# Designing a nanobody against a barstar domain-containing protein

The target was a barstar (barnase inhibitor) domain-containing protein from Bacillota.

Target sequence: MEERQIVLDFTGCKYITEVHWRIRDTFHFPGFYGENLDALWDMGCDYIGSWKPETTTAIIIRGVYQLPKDIREYFLDKIMGVFYDIENFYKDFKIKVRFKIKD

Starting nanobody, numbered sequentially along its chain: QVQLQESGGGLVQAGGSLRLSCAASGNISSLRWLGWYRQAPGKEREFVAGIHRDIINYADSVKGRFTISRDNAKNTVYLQMNSLKPEDTAVYYCAALDPSLRKGYWGQGTQVTVSS

This is the structural model for those sequences.
Amino acid sequence: MEERQIVLDFTGCKYITEVHWRIRDTFHFPGFYGENLDALWDMGCDYIGSWKPETTTAIIIRGVYQLPKDIREYFLDKIMGVFYDIENFYKDFKIKVRFKIKD
Amino acid sequence: QVQLQESGGGLVQAGGSLRLSCAASGNISSLRWLGWYRQAPGKEREFVAGIHRDIINYADSVKGRFTISRDNAKNTVYLQMNSLKPEDTAVYYCAALDPSLRKGYWGQGTQVTVSS
């Protein structure tokens, strides 16, 4: 099974809005992206739901542990929570996505 | 809550055609992902065709032979199957995803049997 890789890199981010901008730009969200967890869920599901099933995609996340502490904690708790929820939501429908932090 | 009911399965000779229908009870227009899966005896359920908003995907084994479509006015999803082969024999399942409710739905399945 072929595995596609997409890199989501937060190196150099100092503010939570920059984290959201990196996600927006990497996932090609429209400019009206609301920069909150509900918007992330909604637009993340649209992005991933458009993929061809049976193909496995890894989203490689870098630069997390260089984030300022409060931003890193929010990312690991809340943003990764949304990413894992999306992964689980599509699992039974053969849209295979895996979110991996590789710092 | 959405319920999905497939129809249109049956026995057909190789080279023939069938059209599957999947009627939804409930509001299908809020669903962003609609699709067809199939499961042959002794095999895992596999993807056949899907619609996500305006994006359509097909499994490689059916591309060019099968066409998925939907009619929101009738709350129905279709699978037109042409040039059928014995390897298309399976139970075909309709599926729907509603990200807003974080829910997925499956129909009960309809048997398609293609004789050589």
């Amino acid at each position: 099974m072929e595995e596609r890789q997409i890199v989501l890199d937060f190196t150099g981010c100092k503010y939570i809005t920059e984290v959201h901008w990196r996600i927006r730009d990497t996932f090609h969200f429209p400019g009206f992206y609301g920069e909150n967890l509900d918007a992330l869920w909604d637009m993340g599901c649209d992005y991933i739901g458009s993929w061809k099933p049976e193909t496995t995609t890894a989203i490689i996340i870098r630069g997390v542990y260089q984030l300022p502490k409060d931003i890193r904690e929010y990312f690991l708790d809340k943003i990764m929570g949304v990413f894992y929820d999306i992964e689980n939501f599509y699992k039974d429908f053969k849209i295979k996505v895996r979110f991996k932090i590789k710092d | 809550q959405v319920q999905l009911q497939e129809s249109g399965g049956g026995l057909v000779q190789a080279g023939g055609s069938l059209r599957l229908s999947c009627a939804a009870s409930g509001n299908i227009s809020s669903l962003r992902w609609l699709g067809w899966y199939r499961q042959a005896p002794g095999k895992e359920r596999e993807f056949v065709a899907g619609i996500h908003r305006d994006i359509i995907n097909y499994a490689d084994s059916v591309k060019g032979r099968f066409t998925i479509s939907r009619d929101n006015a009738k709350n129905t999803v279709y699978l037109q199957m042409n040039s059928l082969k014995p390897e298309d024999t399976a139970v075909y399942y309709c599926a729907a995803l509603d990200p807003s409710l974080r829910k997925g739905y499956w129909g009960q399945g309809t048997q398609v049997t293609v004789s050589s």

Nothing was measured at the bench: all structures and effects on binding are computed predictions.

## Round 1: H52K and R102I

Substituting H52K in CDR2 and R102I in CDR3 was predicted to weaken binding greatly. In the template, the best design so far, H52 hydrogen-bonded to target D46 and packed against D46, G49 and S50. R102 lay against target W41 and formed a salt bridge with D85. The variant could not be placed reliably, so either loss might have been responsible.

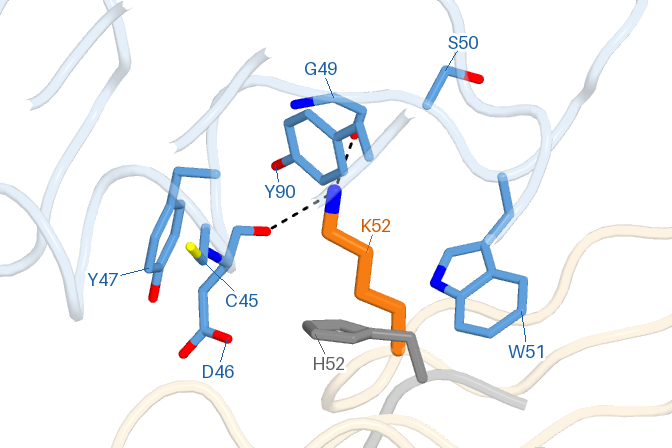
H52K near target D46, G49 and S50, with the old side chain gray, the new one orange and target residues blue. Each close-up shows one of several predicted models, with close polar atoms joined by dashes; the discussion ignores those that don't recur across predictions.

## Round 2: Y105W

With Y105W in CDR3, predicted binding was far weaker. The tyrosine had only grazed target F93, and the tryptophan variant had no dependable bound structure. So marginal a contact did not explain the result.

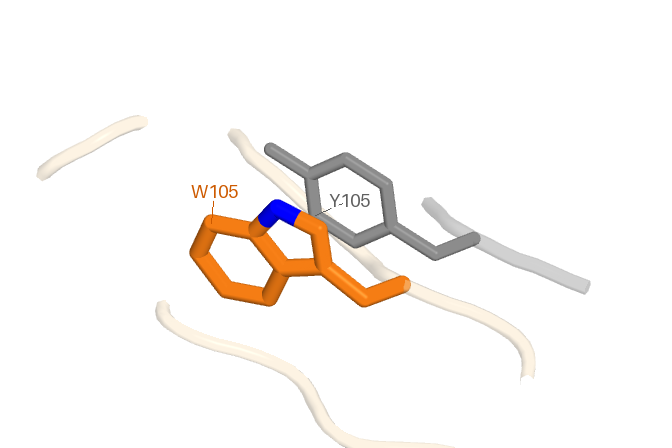
Y105W, with no target residue close enough to draw.

## Round 3: R32H, L97F and R102M

R32H in CDR1, with L97F and R102M in CDR3, made a much poorer predicted binder. H32 hydrogen-bonded to target D46 but lacked the arginine's salt bridges to D42 and D46. M102 stayed against target W41 but could not pair with D85. F97 kept target F89 and F93 while trading Y90 for W51, and binder P99 lost its packing on C45 and F89. Lost charge pairs or crowding by the new ring could have contributed.

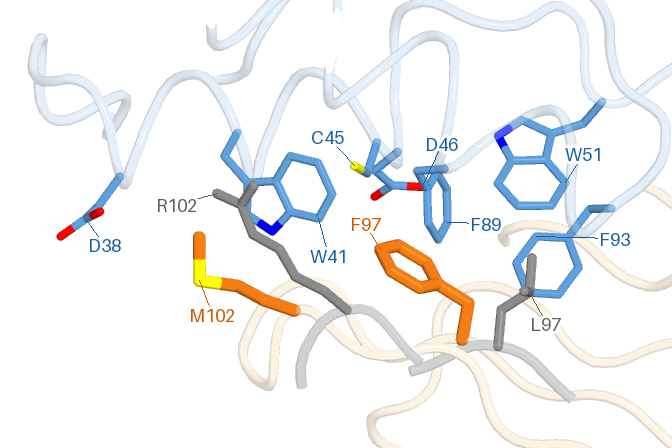
L97F and R102M among target W41, W51, F89 and F93.

## Round 4: A95V

A95V, at the base of CDR3, came out behind in the prediction. Both alanine and valine packed against target F93, so the extra methyl groups found no new partner. The space beside that ring may have suited only a small side chain.

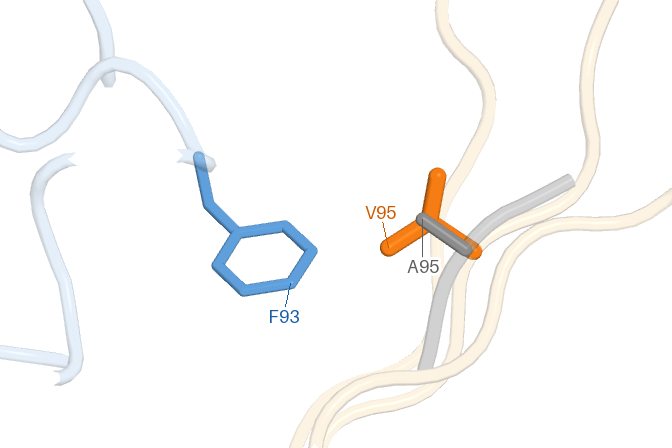
A95V beside target F93.

## Round 5: L97T and L101A

Together, the CDR3 substitutions L97T and L101A were predicted to strengthen binding. The shorter threonine kept the leucine's packing on target F89 and F93 but gave up Y90. Position 101 had no persistent contact before or after, while binder H52 gained a hydrogen bond to the target G49 backbone. Smaller side chains may have let the loop settle better, though neither was tested alone. This variant became the template.

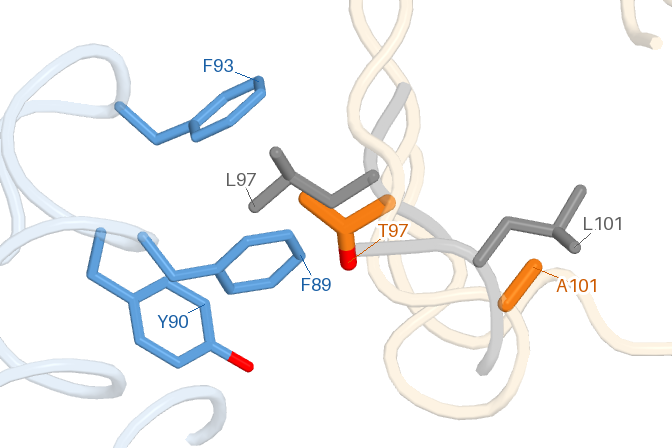
L97T and L101A, shown with target F89, Y90 and F93.

## Round 6: R53H and D98N

Predicted binding was weaker with R53H in CDR2 and D98N in CDR3. R53 had packed against target D46 and formed a salt bridge with it, whereas histidine, usually uncharged, offered only a hydrogen bond. Binder H52 also lost its bond to target G49. Position 98 merely brushed target F89 in either form, making the lost charge pair the likelier cause.

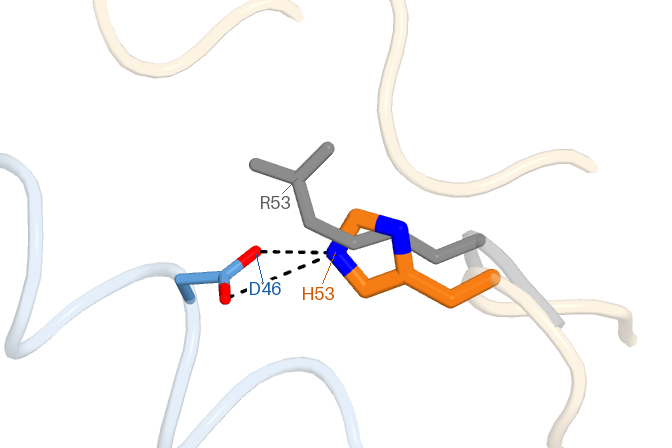
R53H next to target D46.

## Round 7: Y58L, P99R and G104A

Y58L in CDR2, with P99R and G104A in CDR3, was predicted to be strongly deleterious. P99 had packed on target C45 and hydrogen-bonded through its backbone to W41. Arginine exchanged these contacts for packing and a salt bridge with D42. A104 pressed on target F89 and F93, which glycine had scarcely reached, and position 58 stayed at the fringe of target K52. The new contacts apparently did not compensate for those lost, or introduced strain.

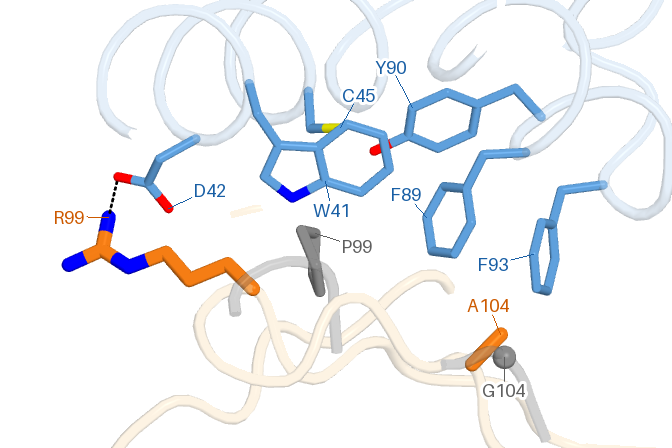
P99R and G104A with target W41, D42, C45, F89 and F93.

## Round 8: T97V and G104E

The CDR3 pair T97V and G104E came out far behind in the prediction. T97 had rested on target F89 and F93, with G104 at their edge, and the variant yielded no trustworthy pose. Valine is close to threonine in shape, so the bulk and charge of glutamate beside the aromatic rings seemed the more plausible problem.

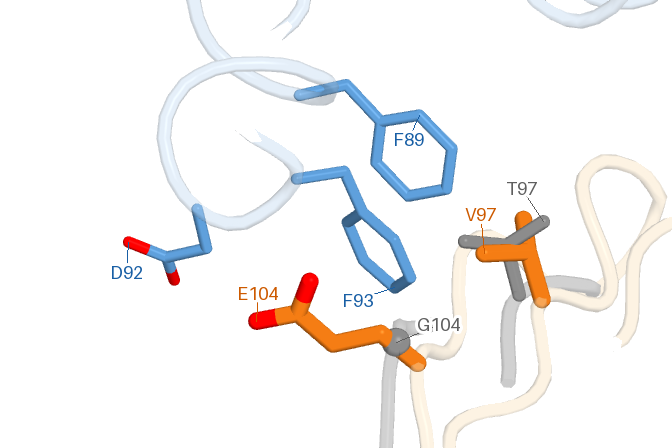
T97V and G104E near target F89, D92 and F93.

## Round 9: P99S and Y105R

P99S with Y105R, both in CDR3, was predicted to weaken binding sharply. Serine kept the backbone hydrogen bond to target W41 but lost the packing on C45, and position 105 still only skimmed target F93. Binder W33 gained contact with F93, but R32, H52 and N57 lost hydrogen bonds to the target backbone at D42, G49 and S50, respectively. Position 99 may have needed nonpolar packing, although R105 could have shared the blame.

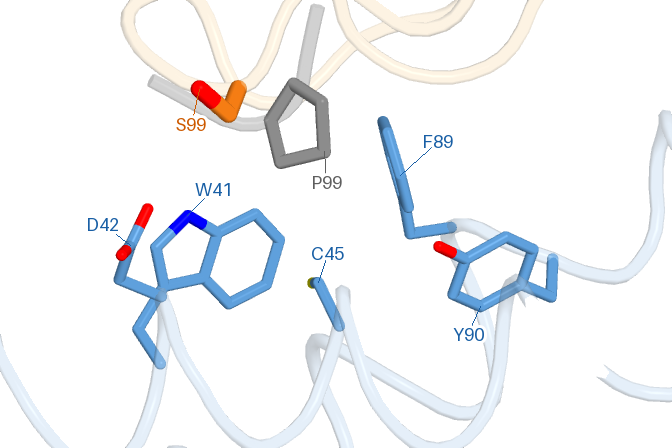
P99S near target W41, D42 and C45.

## Round 10: R53D, S100W and G104L

Combining R53D in CDR2 with S100W and G104L in CDR3 gave a far poorer predicted binder. No reliable complex emerged, leaving the cause uncertain. Aspartate put a negative charge where arginine had paired with target D46, inviting repulsion. The other substitutions added bulk where S100 had lightly touched target D42 and G104 had just reached F89 and F93.

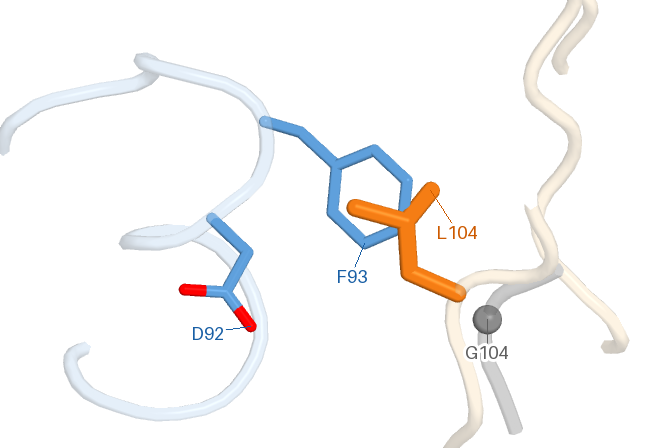
G104L, with the variant overlaid on the template's pose, near target D92 and F93.

## Round 11: R53K

R53K in CDR2 was predicted to be neutral. Lysine reproduced both the packing and the salt bridge with target D46. Alongside the histidine and aspartate variants, this suggested that positive charge mattered more here than arginine's particular shape. The template kept R53.

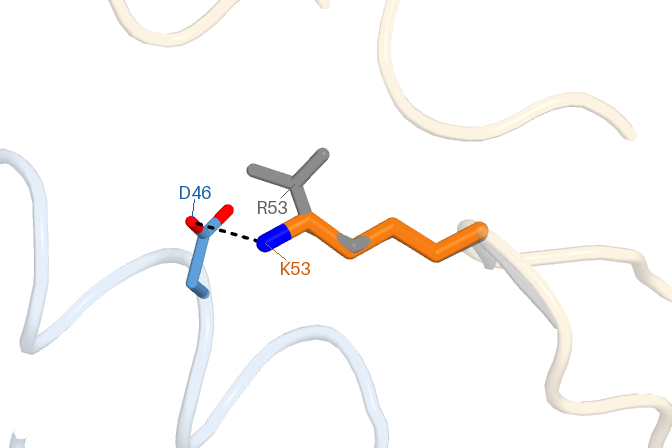
R53K beside target D46.

## Round 12: S29R, R32N and P99I

Predicted binding was stronger with S29R and R32N in CDR1 and P99I in CDR3. Isoleucine kept the backbone hydrogen bond to target W41 and extended its packing from C45 to W41, D42 and D46. N32 gave up the arginine's bonds to target D42 and D46, and position 29 had no lasting contact in either form. Binder N57 gained packing on target P53, while H52 lost its bond to G49.

The broader fit of I99 along the target helix was a plausible source of the gain, though it was not isolated. The salt bridges from position 32 were evidently dispensable in this setting. All three substitutions entered the template.

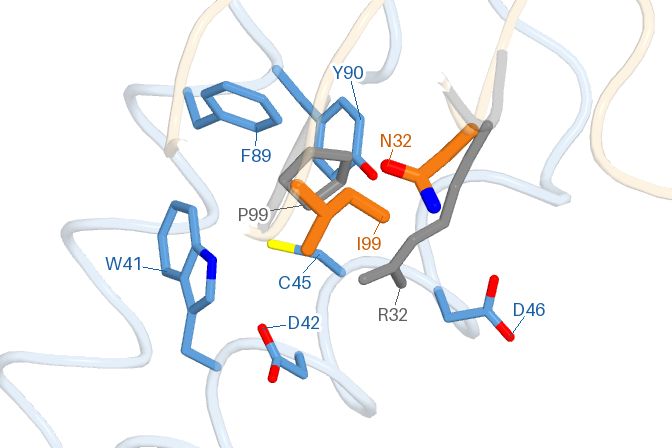
P99I and R32N with target W41, D42, C45, D46 and Y90.

## Round 13: L31F

On its own, L31F in CDR1 was predicted to be beneficial. Neither side chain made sustained contact with the target, so the effect was probably indirect, perhaps through the loop's shape. Neighboring N32 gained a hydrogen bond to target Y90, and W33 gained packing on target P53 and I95. Binder E44 lost a salt bridge to target K94, R53 its packing on D46, and N57 its bond to S50. F31 was carried forward.

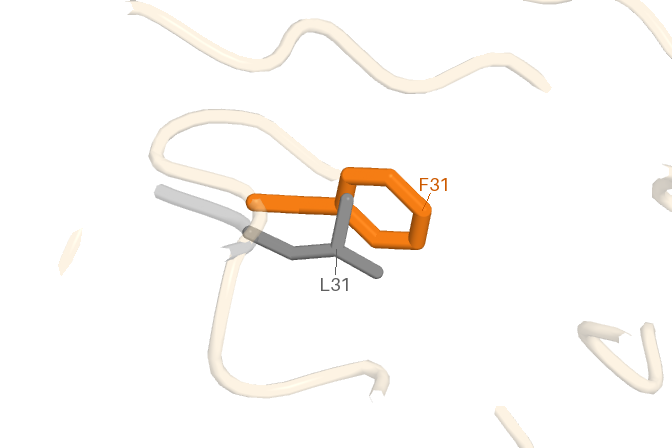
L31F, with no target residue near enough to be shown.

## Round 14: A95I

A95I at the CDR3 base was predicted to weaken binding substantially. Like alanine, the isoleucine packed on target F93, but binder N57 lost contact with target P53. Together with the earlier valine, this suggested that branched bulk here hindered the nanobody from seating closely.

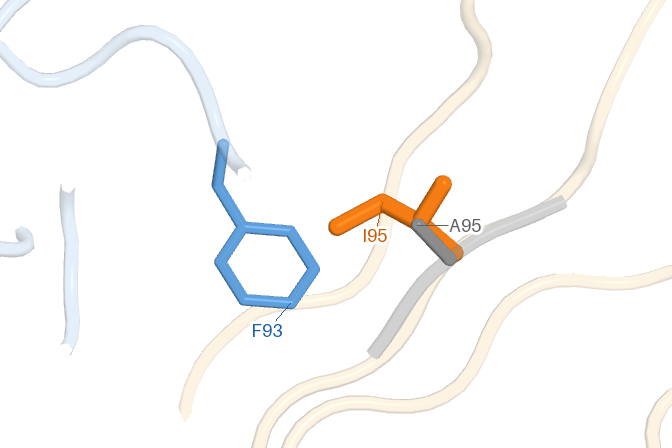
A95I against target F93.

## Round 15: N32V, D98F and R102Y

N32V in CDR1, with D98F and R102Y in CDR3, left predicted binding much weaker. The variant had no credible pose to inspect. Valine could not reproduce N32's hydrogen bond to target Y90, nor tyrosine the salt bridge that R102, still against target W41, now made with D38. Phenylalanine also added a ring where D98 had hardly touched target F89.

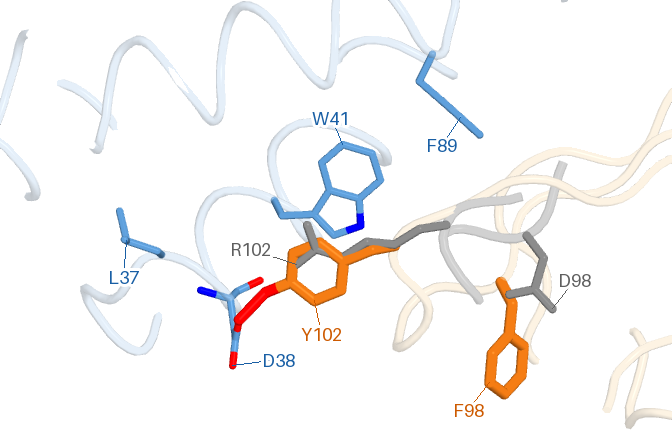
R102Y and D98F near target D38, W41 and F89.

## Round 16: I99L, R102G and G104N

The CDR3 substitutions I99L, R102G and G104N were predicted to be highly deleterious. Leucine kept target C45 and D46 and reached F89, but lost W41 and D42. Glycine removed the salt bridge to target D38 and most contact with W41. N104 packed on target F89 and F93 and hydrogen-bonded to the F89 backbone.

Elsewhere, binder W33 moved from target P53 and I95 to F93, Y37 lost packing on target K94, and E44 regained its salt bridge there. The loosened hold on target W41 may have outweighed the gains.

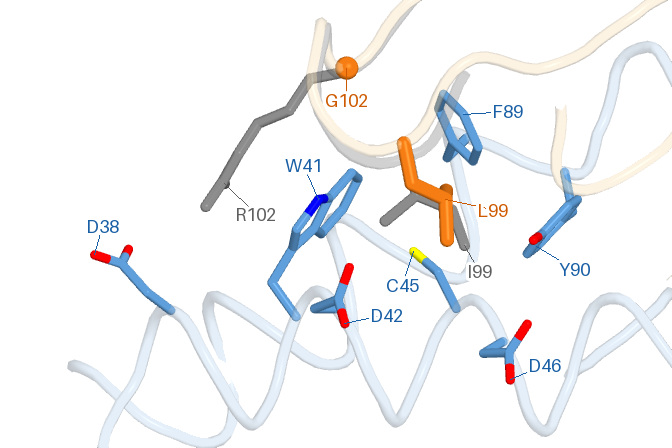
I99L and R102G among target D38, W41, C45, D46 and F89.

## Round 17: I99F

I99F in CDR3 came out a long way behind in the prediction. The backbone hydrogen bond to target W41 survived, as did packing on C45 and D46, but the ring contacted F89 and Y90 in place of W41 and D42. Binder W33 gained target G49, while N32, R45 and H52 lost hydrogen bonds to Y90, K94 and G49, respectively. The larger ring apparently disturbed the wider interface, so hydrophobicity alone seemed insufficient here.

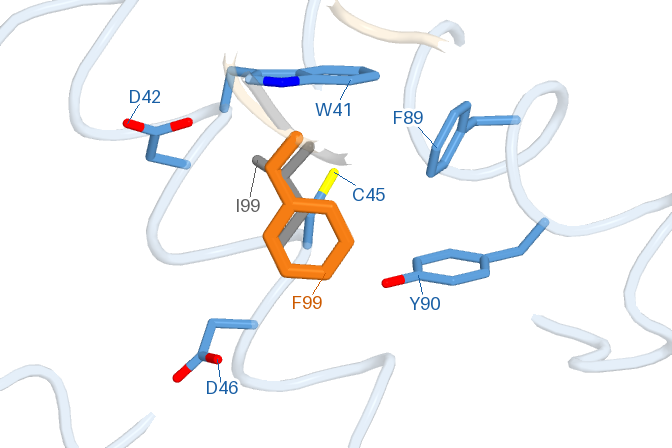
I99F among target W41, C45, D46, F89 and Y90.

## Round 18: S30I, W33Y and I55T

S30I and W33Y in CDR1, with I55T in CDR2, left predicted binding essentially unchanged. Y33 kept the packing on target I95 but lost P53, while binder N57 regained its hydrogen bond to the target S50 backbone, perhaps an even trade. Position 30 still had no regular partner, and position 55 still only grazed target S50. The template was retained.

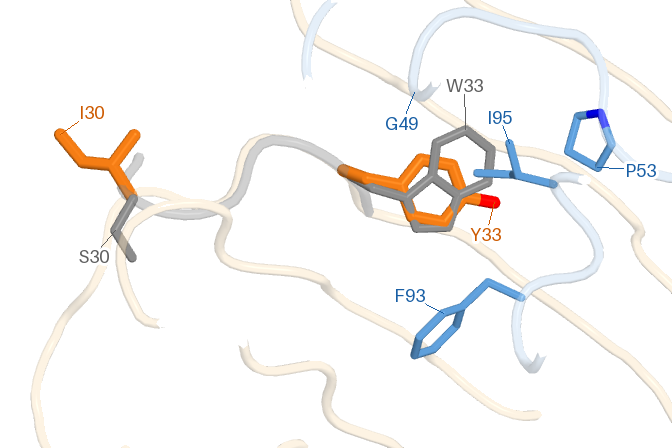
W33Y and S30I, shown with target G49, P53, F93 and I95.

## What the target wants from a binder

The best design came from round 13 and carried S29R, L31F, R32N, L97T, P99I and L101A. It was a far better predicted binder than the starting nanobody, with a confidently modelled interface.

Final sequence: QVQLQESGGGLVQAGGSLRLSCAASGNIRSFNWLGWYRQAPGKEREFVAGIHRDIINYADSVKGRFTISRDNAKNTVYLQMNSLKPEDTAVYYCAATDISARKGYWGQGTQVTVSS

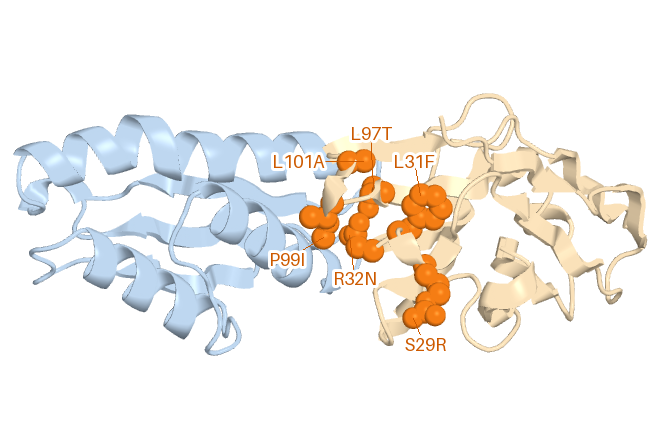
The final complex, with the target pale blue, the binder pale orange and side chains that differ from the start as orange spheres.

Along the target helix from D38 to S50, the predictions favored close packing flanked by positive charge. Binder position 99 did best with isoleucine, which covered W41, D42, C45 and D46. Position 53 accepted arginine or lysine opposite D46, beside the hydrogen-bonding H52. R102 paired with D38 and lay against W41, and every variant replacing it fell behind, although each carried other substitutions.

Around target F89 and F93, the predictions favored small binder residues: alanine at 95 and, with less direct evidence, threonine at 97 and glycine at 104. In CDR1, phenylalanine at 31 appeared to help indirectly, N32 bonded to target Y90, and an aromatic residue at 33 covered target I95. Framework positions also carried the interface, though none was varied: Y37 and W106 against target F93, R45 at K94, F47 on P53 and E54, and D60 paired with K52.

The predictions argued against branched bulk at binder position 95, phenylalanine at 99, tryptophan at 105 and, more tentatively, losing the positive charge at 53 or 102. New contacts alone were a poor guide, since they often came at the expense of existing ones.